# Nanobody replacements against a Cytophaga CheY-like response regulator

The target was a CheY-like response regulator from Cytophaga, possibly a single domain of it.

Target sequence: MSKEIHFLLIDDDEDDREFFQFALEDINRNIGYTGVESGYDALHLLKNGPQPDYIFLDLNMPGMSGRECLMELKKDRVFSHIPVIIFSTSSDPYDREETKKLGAIDFITKPTKTSELVKSLNTFLSNHLSPKI

Starting nanobody, numbered sequentially along the chain: QVQLVESGGGLVQPGGRLRLSCAASGFDLSKFRRQWYRQSPGTERELVAAIGISGRYTDYGDSVKGRFTISRDNAKTTVYLEMNSLKPEDTATYYCSARNLKTHYWGRGTQVTVSS

All structures and binding outcomes here were computational predictions, and none was tested by experiment.

## CDR2 and CDR3 against the target

The first mutant changed the nanobody's tyrosine 57 to phenylalanine in CDR2. The starting design had no reliable docked structure, so Tyr57 had no assignable contacts. The mutant outperformed it in silico and became the incumbent, the best design so far. Phe57 rested against Asp15, Glu18, Phe19 and Phe22 on a target helix. Only a hydroxyl had been removed, which suggested that a bare ring suited this partly aromatic site.

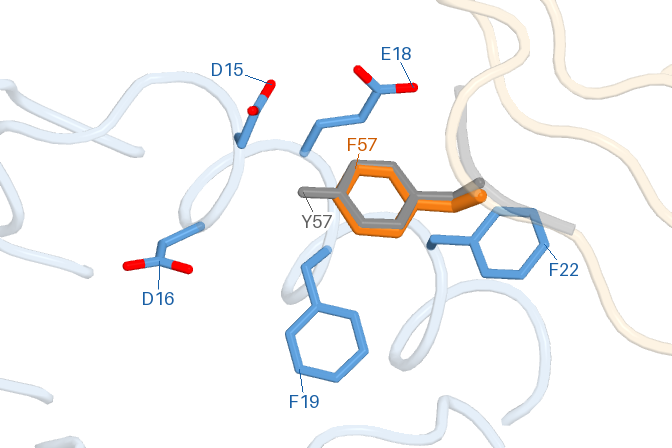
Tyrosine 57 to phenylalanine beside target Asp15, Glu18, Phe19 and Phe22, with the old side chain gray, the new one orange and target residues blue. Only one of the repeated predictions is pictured each time, with dashes for its possible hydrogen bonds; some don't hold up in repeat predictions, and the text doesn't count them.

Next, phenylalanine 57 to tryptophan was paired with leucine 101 to phenylalanine. Phe57 lay on the helix, while Leu101, in CDR3, touched the target's Leu24, Glu25 and Tyr33. Predicted affinity fell sharply, and no dependable complex emerged. Both side chains had grown, so either might have overfilled its site.

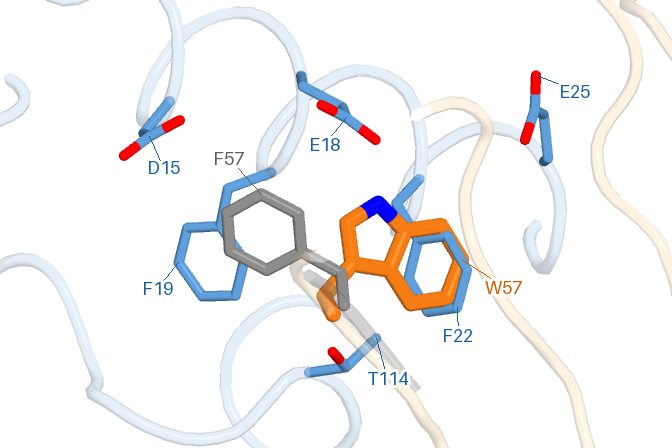
Phenylalanine 57 to tryptophan, overlaid on the incumbent's pose, near target Asp15, Glu18, Phe19 and Phe22.

Another mutant combined asparagine 100 to tyrosine with leucine 101 to tyrosine. Asn100 only grazed the target's Glu25, beside the patch occupied by Leu101. The pair was predicted to be very harmful. The nanobody's placement became uncertain, perhaps because the loop could not accommodate adjacent rings there.

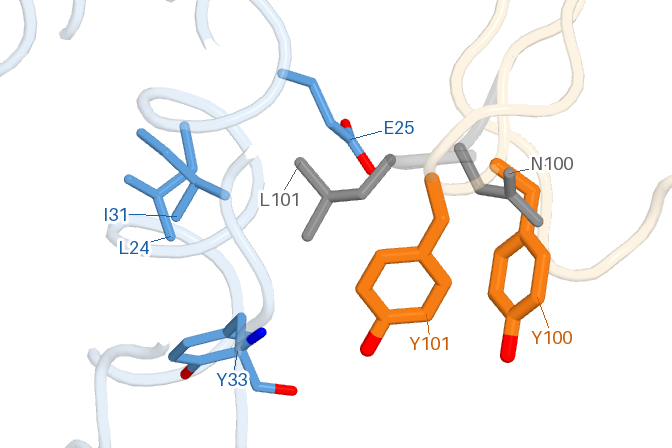
Asparagine 100 to tyrosine and leucine 101 to tyrosine, overlaid on the incumbent's pose, near target Leu24, Glu25, Ile31 and Tyr33.

Leucine 101 to tyrosine was then made alone, again altering the contact with target Leu24, Glu25 and Tyr33. This mutant also underperformed badly in silico and lacked a credible binding mode. Tyr101 was therefore enough to cause such a loss without Tyr100. The patch probably fitted a compact, branched hydrocarbon better than a long, rigid ring.

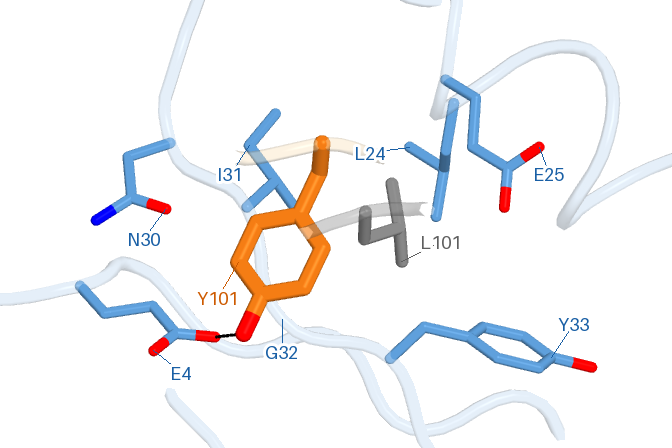
Leucine 101 to tyrosine among target Leu24, Glu25, Ile31 and Tyr33.

## CDR1 and CDR2 around the target's Phe22

In CDR1, the nanobody's arginine 33 was changed to glycine. Arg33 lay against the target's Phe22 and Glu25, hydrogen-bonded to the Phe22 backbone and formed a salt bridge with Asp26. The mutant was predicted to bind far worse, with no trustworthy orientation. Glycine has no side chain, so the loss could have reflected missing charge, hydrogen bonding, packing or all of these.

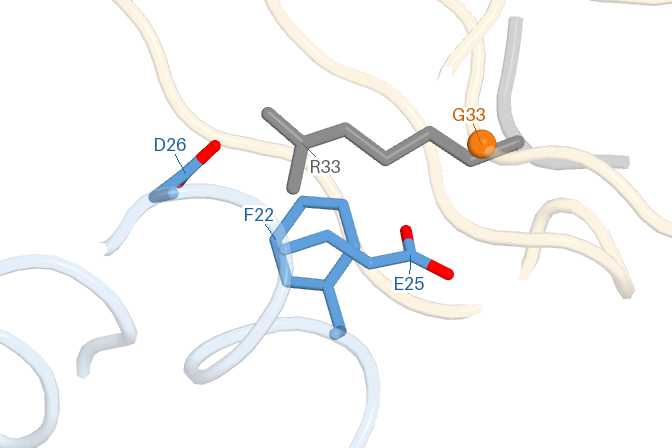
Arginine 33 to glycine opposite target Phe22, Glu25 and Asp26.

Phenylalanine 57 to valine came together with threonine 58 to tyrosine. Phe57 covered the helix from Asp15 to Phe22, whereas Thr58 merely brushed the target's Phe22 and Thr114. Predicted affinity dropped steeply, and the complex could not be placed with confidence. Valine was probably too short to stand in for the ring, although the bulk of Tyr58 might also have interfered.

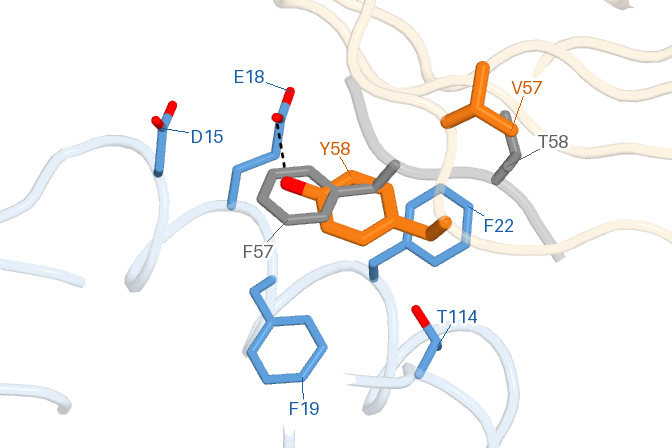
Phenylalanine 57 to valine and threonine 58 to tyrosine near target Glu18, Phe19, Phe22 and Thr114.

The following mutant carried isoleucine 53 to glutamate and phenylalanine 57 to histidine. Ile53, in CDR2, hydrogen-bonded through its backbone to the target's Glu18, which Phe57 also touched. Predicted affinity was essentially unchanged, and the incumbent was retained. Glu53 kept the backbone bond but brought a like charge close to Glu18. His57 held Phe19 and Phe22 while releasing Asp15 and Glu18, and the nanobody's Ala50 and Asp59 came off Phe22.

Gains elsewhere may have compensated. The nanobody's Arg56 and Arg99 formed salt bridges with target Glu14 and Asp26, respectively, while Asp59 hydrogen-bonded to Thr114 and no longer sat near the like charge of Asp26.

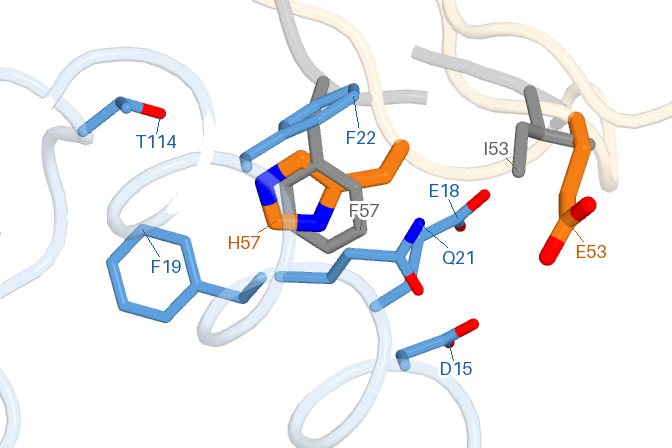
Isoleucine 53 to glutamate and phenylalanine 57 to histidine beside target Asp15, Glu18, Phe19 and Phe22.

Arginine 33 to leucine put a hydrophobic side chain where arginine had engaged target Phe22, Glu25 and Asp26. The replacement was predicted to be strongly harmful and left no convincing complex. Taken with the glycine mutant, this suggested that hydrocarbon bulk was insufficient, and that the acidic end of the helix called for a long, positively charged hydrogen-bond donor.

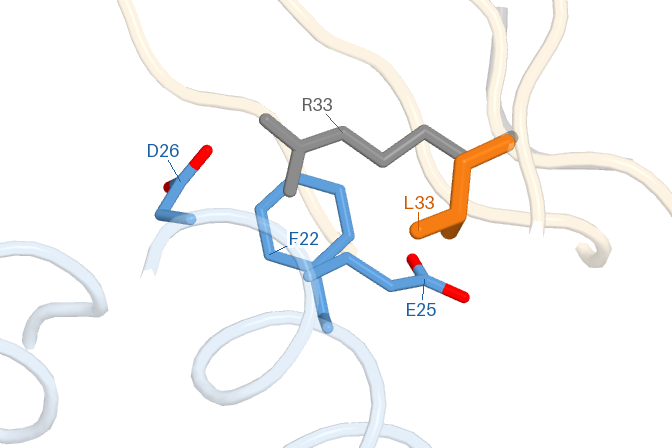
Arginine 33 to leucine, overlaid on the incumbent's pose, opposite target Phe22, Glu25 and Asp26.

At the start of CDR2, alanine 50 to glycine accompanied isoleucine 51 to leucine. Ala50 sat against the target's Phe22, which Ile51 scarcely reached. In silico, the mutant fell far short of the incumbent, and its docking was unresolved. Losing the alanine methyl might have opened a gap or loosened the backbone, but the effect of Leu51 could not be separated.

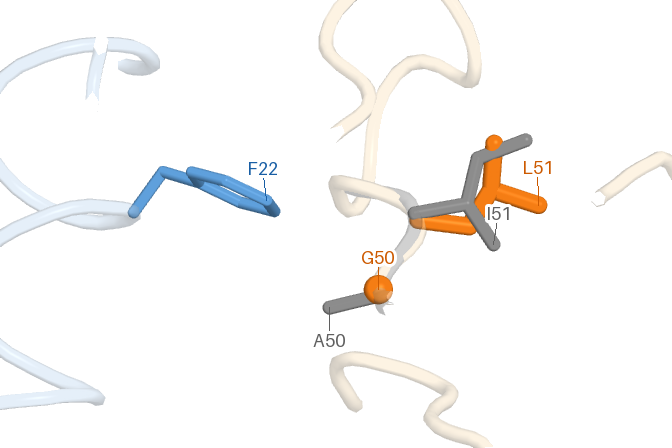
Alanine 50 to glycine and isoleucine 51 to leucine, overlaid on the incumbent's pose, beside target Phe22.

Arginine 33 to lysine was then combined with arginine 56 to lysine in CDR2. These arginines formed salt bridges with the target's Asp26 and Asp15, respectively. Predicted affinity rose, and the mutant became the incumbent, carrying both lysines along with Phe57. Lys33 preserved the arginine's contacts and added a salt bridge to Glu25, while Lys56 kept its salt bridge and now also lay against Asp15. The slimmer cations may have settled more easily among the carboxylates, though neither was tested alone.

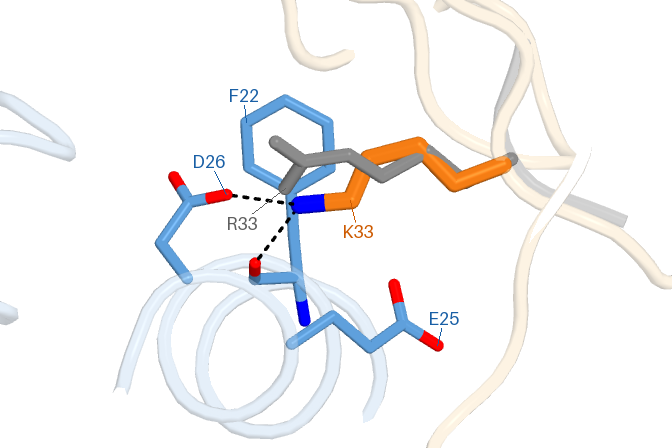
Arginine 33 to lysine facing target Phe22, Glu25 and Asp26.

## The Glu18 face and its surroundings

Glycine 52 to serine was introduced in CDR2 with threonine 58 to isoleucine. Gly52 made only glancing contact with target Glu18 and Phe22, as did Thr58 with Phe22 and Thr114. The pair was predicted to be harmless but no help, and was not kept. Ser52 hydrogen-bonded to Glu18 and pressed against both it and Phe22, while Ile58 stayed peripheral. The nanobody's Lys33 lost its salt bridge to Glu25, possibly cancelling the gain.

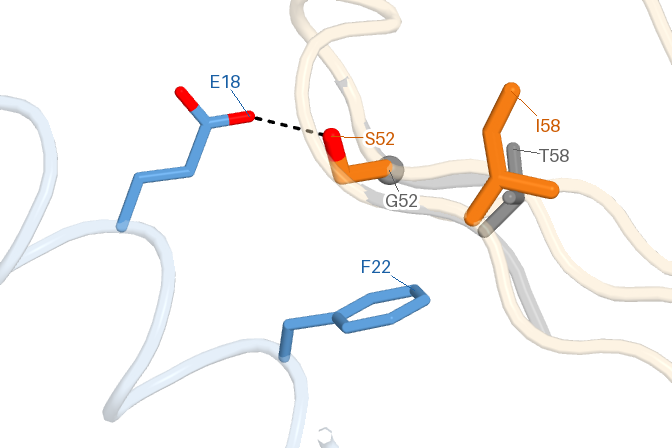
Glycine 52 to serine and threonine 58 to isoleucine near target Glu18 and Phe22.

A further mutant joined isoleucine 53 to serine with phenylalanine 57 to asparagine. In this incumbent, Ile53 both leaned on the target's Glu18 and bonded to it through the backbone, and Phe57 retained its place on the helix. The mutant was predicted to bind much worse. Ser53 hardly reached Glu18, Asn57 touched only Phe19 and Phe22, and the nanobody's Lys65 approached the like-charged target Lys113. Histidine had shown similarly reduced contacts at position 57 without a net penalty, so the absence of a ring may have mattered, though Ser53 could have contributed.

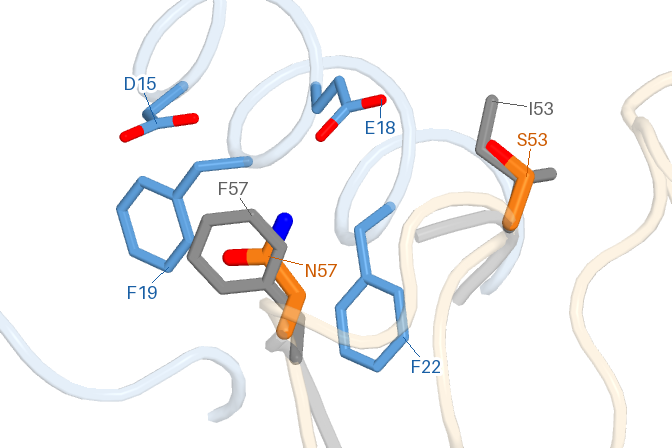
Isoleucine 53 to serine and phenylalanine 57 to asparagine beside target Asp15, Glu18, Phe19 and Phe22.

Phenylalanine 57 to tyrosine restored the original hydroxyl to the ring lying against target Asp15, Glu18, Phe19 and Phe22. Predicted affinity fell a long way. Yet Tyr57 kept all these contacts and added a hydrogen bond to the Asp15 backbone, so the contacts did not explain the result. Crowding by the hydroxyl, or the cost of stripping water from it, was a possible cause consistent with the first mutant.

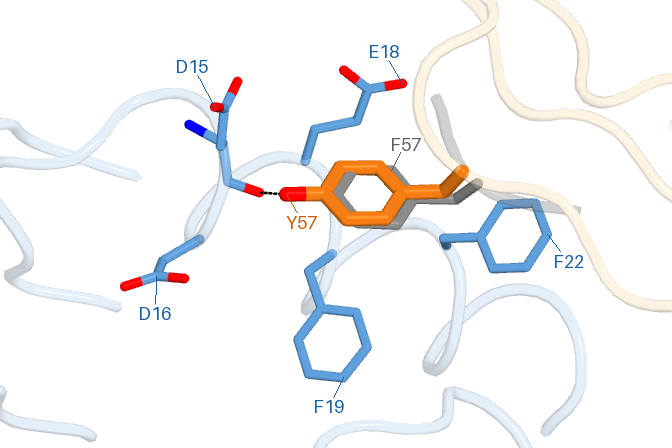
Phenylalanine 57 to tyrosine beside target Asp15, Asp16, Glu18, Phe19 and Phe22.

Serine 54 to threonine was paired with aspartate 59 to arginine, both in CDR2. Ser54 hydrogen-bonded to the target's Glu18 through backbone and side chain, and Asp59 touched Phe22 close to the like-charged Asp26. The mutant underperformed the incumbent in silico. Thr54 kept the hydrogen bonds and added packing on Glu18, while Arg59 stayed on Phe22 and formed a salt bridge with Asp26. These apparently favorable changes left the loss unexplained, although either larger side chain might have introduced strain.

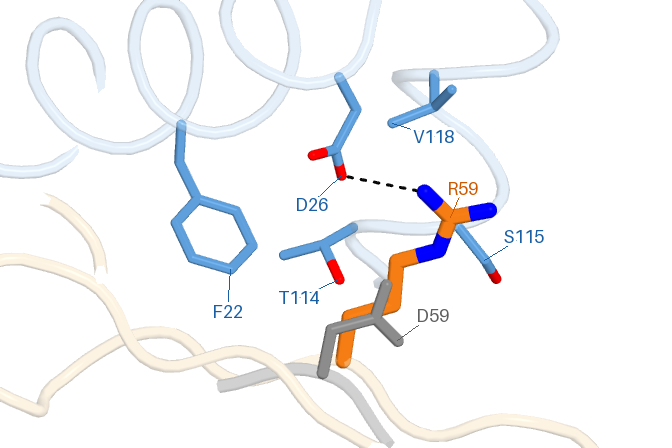
Aspartate 59 to arginine near target Phe22, Asp26 and Thr114.

Threonine 58 to isoleucine was next examined alone, at a position that only skimmed target Phe22 and Thr114. Predicted affinity held steady, and Thr58 was retained. Ile58 kept just a faint contact with Phe22, probably too marginal for its extra hydrophobicity to count.

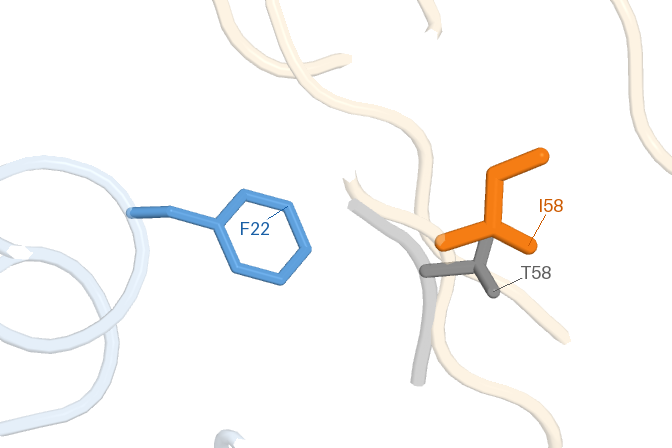
Threonine 58 to isoleucine near target Phe22.

Glycine 52 to serine returned, now with isoleucine 53 to glycine. Gly52 lay at the fringe of target Glu18 and Phe22, and Ile53 supplied packing and a backbone bond to Glu18. The combination was predicted to be helpful, and both replacements entered the incumbent. Ser52 again bonded to Glu18 and lay against it and Phe22. Gly53 largely withdrew from Glu18, and the nanobody's Asp59 gained contact with target Thr114. Since Ser52 had brought no net gain alongside the neutral Ile58, the flexibility of glycine may have let the loop seat it better.

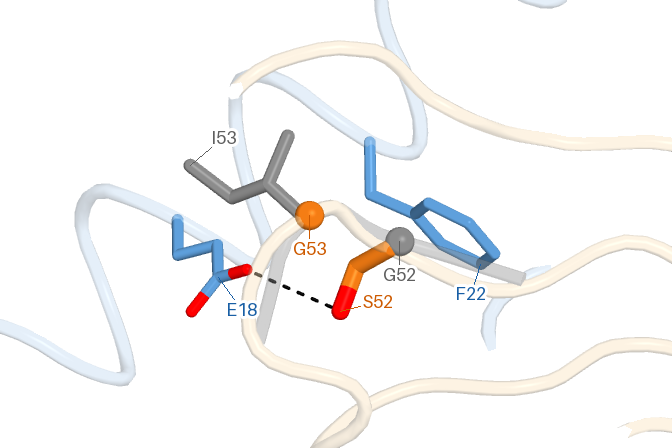
Glycine 52 to serine and isoleucine 53 to glycine beside target Glu18 and Phe22.

Serine 52 to arginine was combined with leucine 101 to glycine. Ser52 fitted against target Glu18 and Phe22, and Leu101 still occupied the patch formed by Leu24, Glu25 and Tyr33. The mutant was predicted to bind far worse and had no reliable docked structure. Arginine may have been too large despite its complementary charge, while glycine removed the leucine's packing. Either could have sufficed.

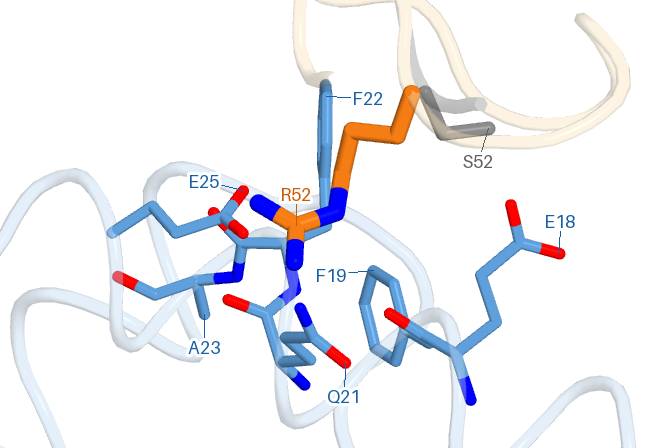
Serine 52 to arginine, overlaid on the incumbent's pose, among target Glu18, Phe19, Gln21 and Phe22.

## The interface as a whole

The best design carried Lys33, Ser52, Gly53, Lys56 and Phe57 in place of the starting residues. It greatly outperformed the starting nanobody in silico and had a confidently modelled interface.

Final sequence: QVQLVESGGGLVQPGGRLRLSCAASGFDLSKFKRQWYRQSPGTERELVAAISGSGKFTDYGDSVKGRFTISRDNAKTTVYLEMNSLKPEDTATYYCSARNLKTHYWGRGTQVTVSS

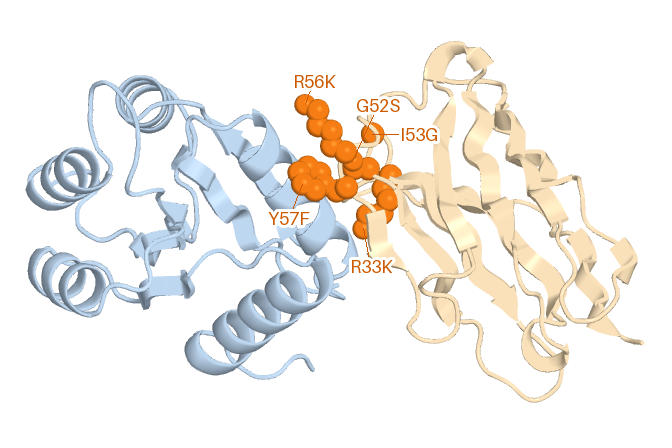
The final complex, with the target pale blue, the nanobody pale orange and the side chains that differ from the start as orange spheres.

The predictions favored a binder that covered the target's Phe19 and Phe22 while complementing the acidic residues around them. At nanobody position 57, this meant an aromatic ring no larger than phenylalanine, with histidine tolerated in one pairing. Position 33 called for a long cation facing Glu25 and Asp26, and Lys56 supplied another at Asp15. Small hydroxyl side chains at 52 and 54 suited Glu18, with glycine between them. Ala50 and Asp59 rested on Phe22, Arg99 bonded to the Glu25 backbone, and leucine remained the preferred residue at 101 against target Leu24 and Tyr33.

The predictions argued most directly against tyrosine at 57 or 101 and against glycine or leucine at 33. Paired replacements also cast doubt on tryptophan, valine or asparagine at 57, phenylalanine or glycine at 101, glycine at 50 and arginine at 52. An added hydrogen bond or salt bridge did not reliably raise predicted affinity, and the favored side chains appeared to be those that matched the available space as well as the charge.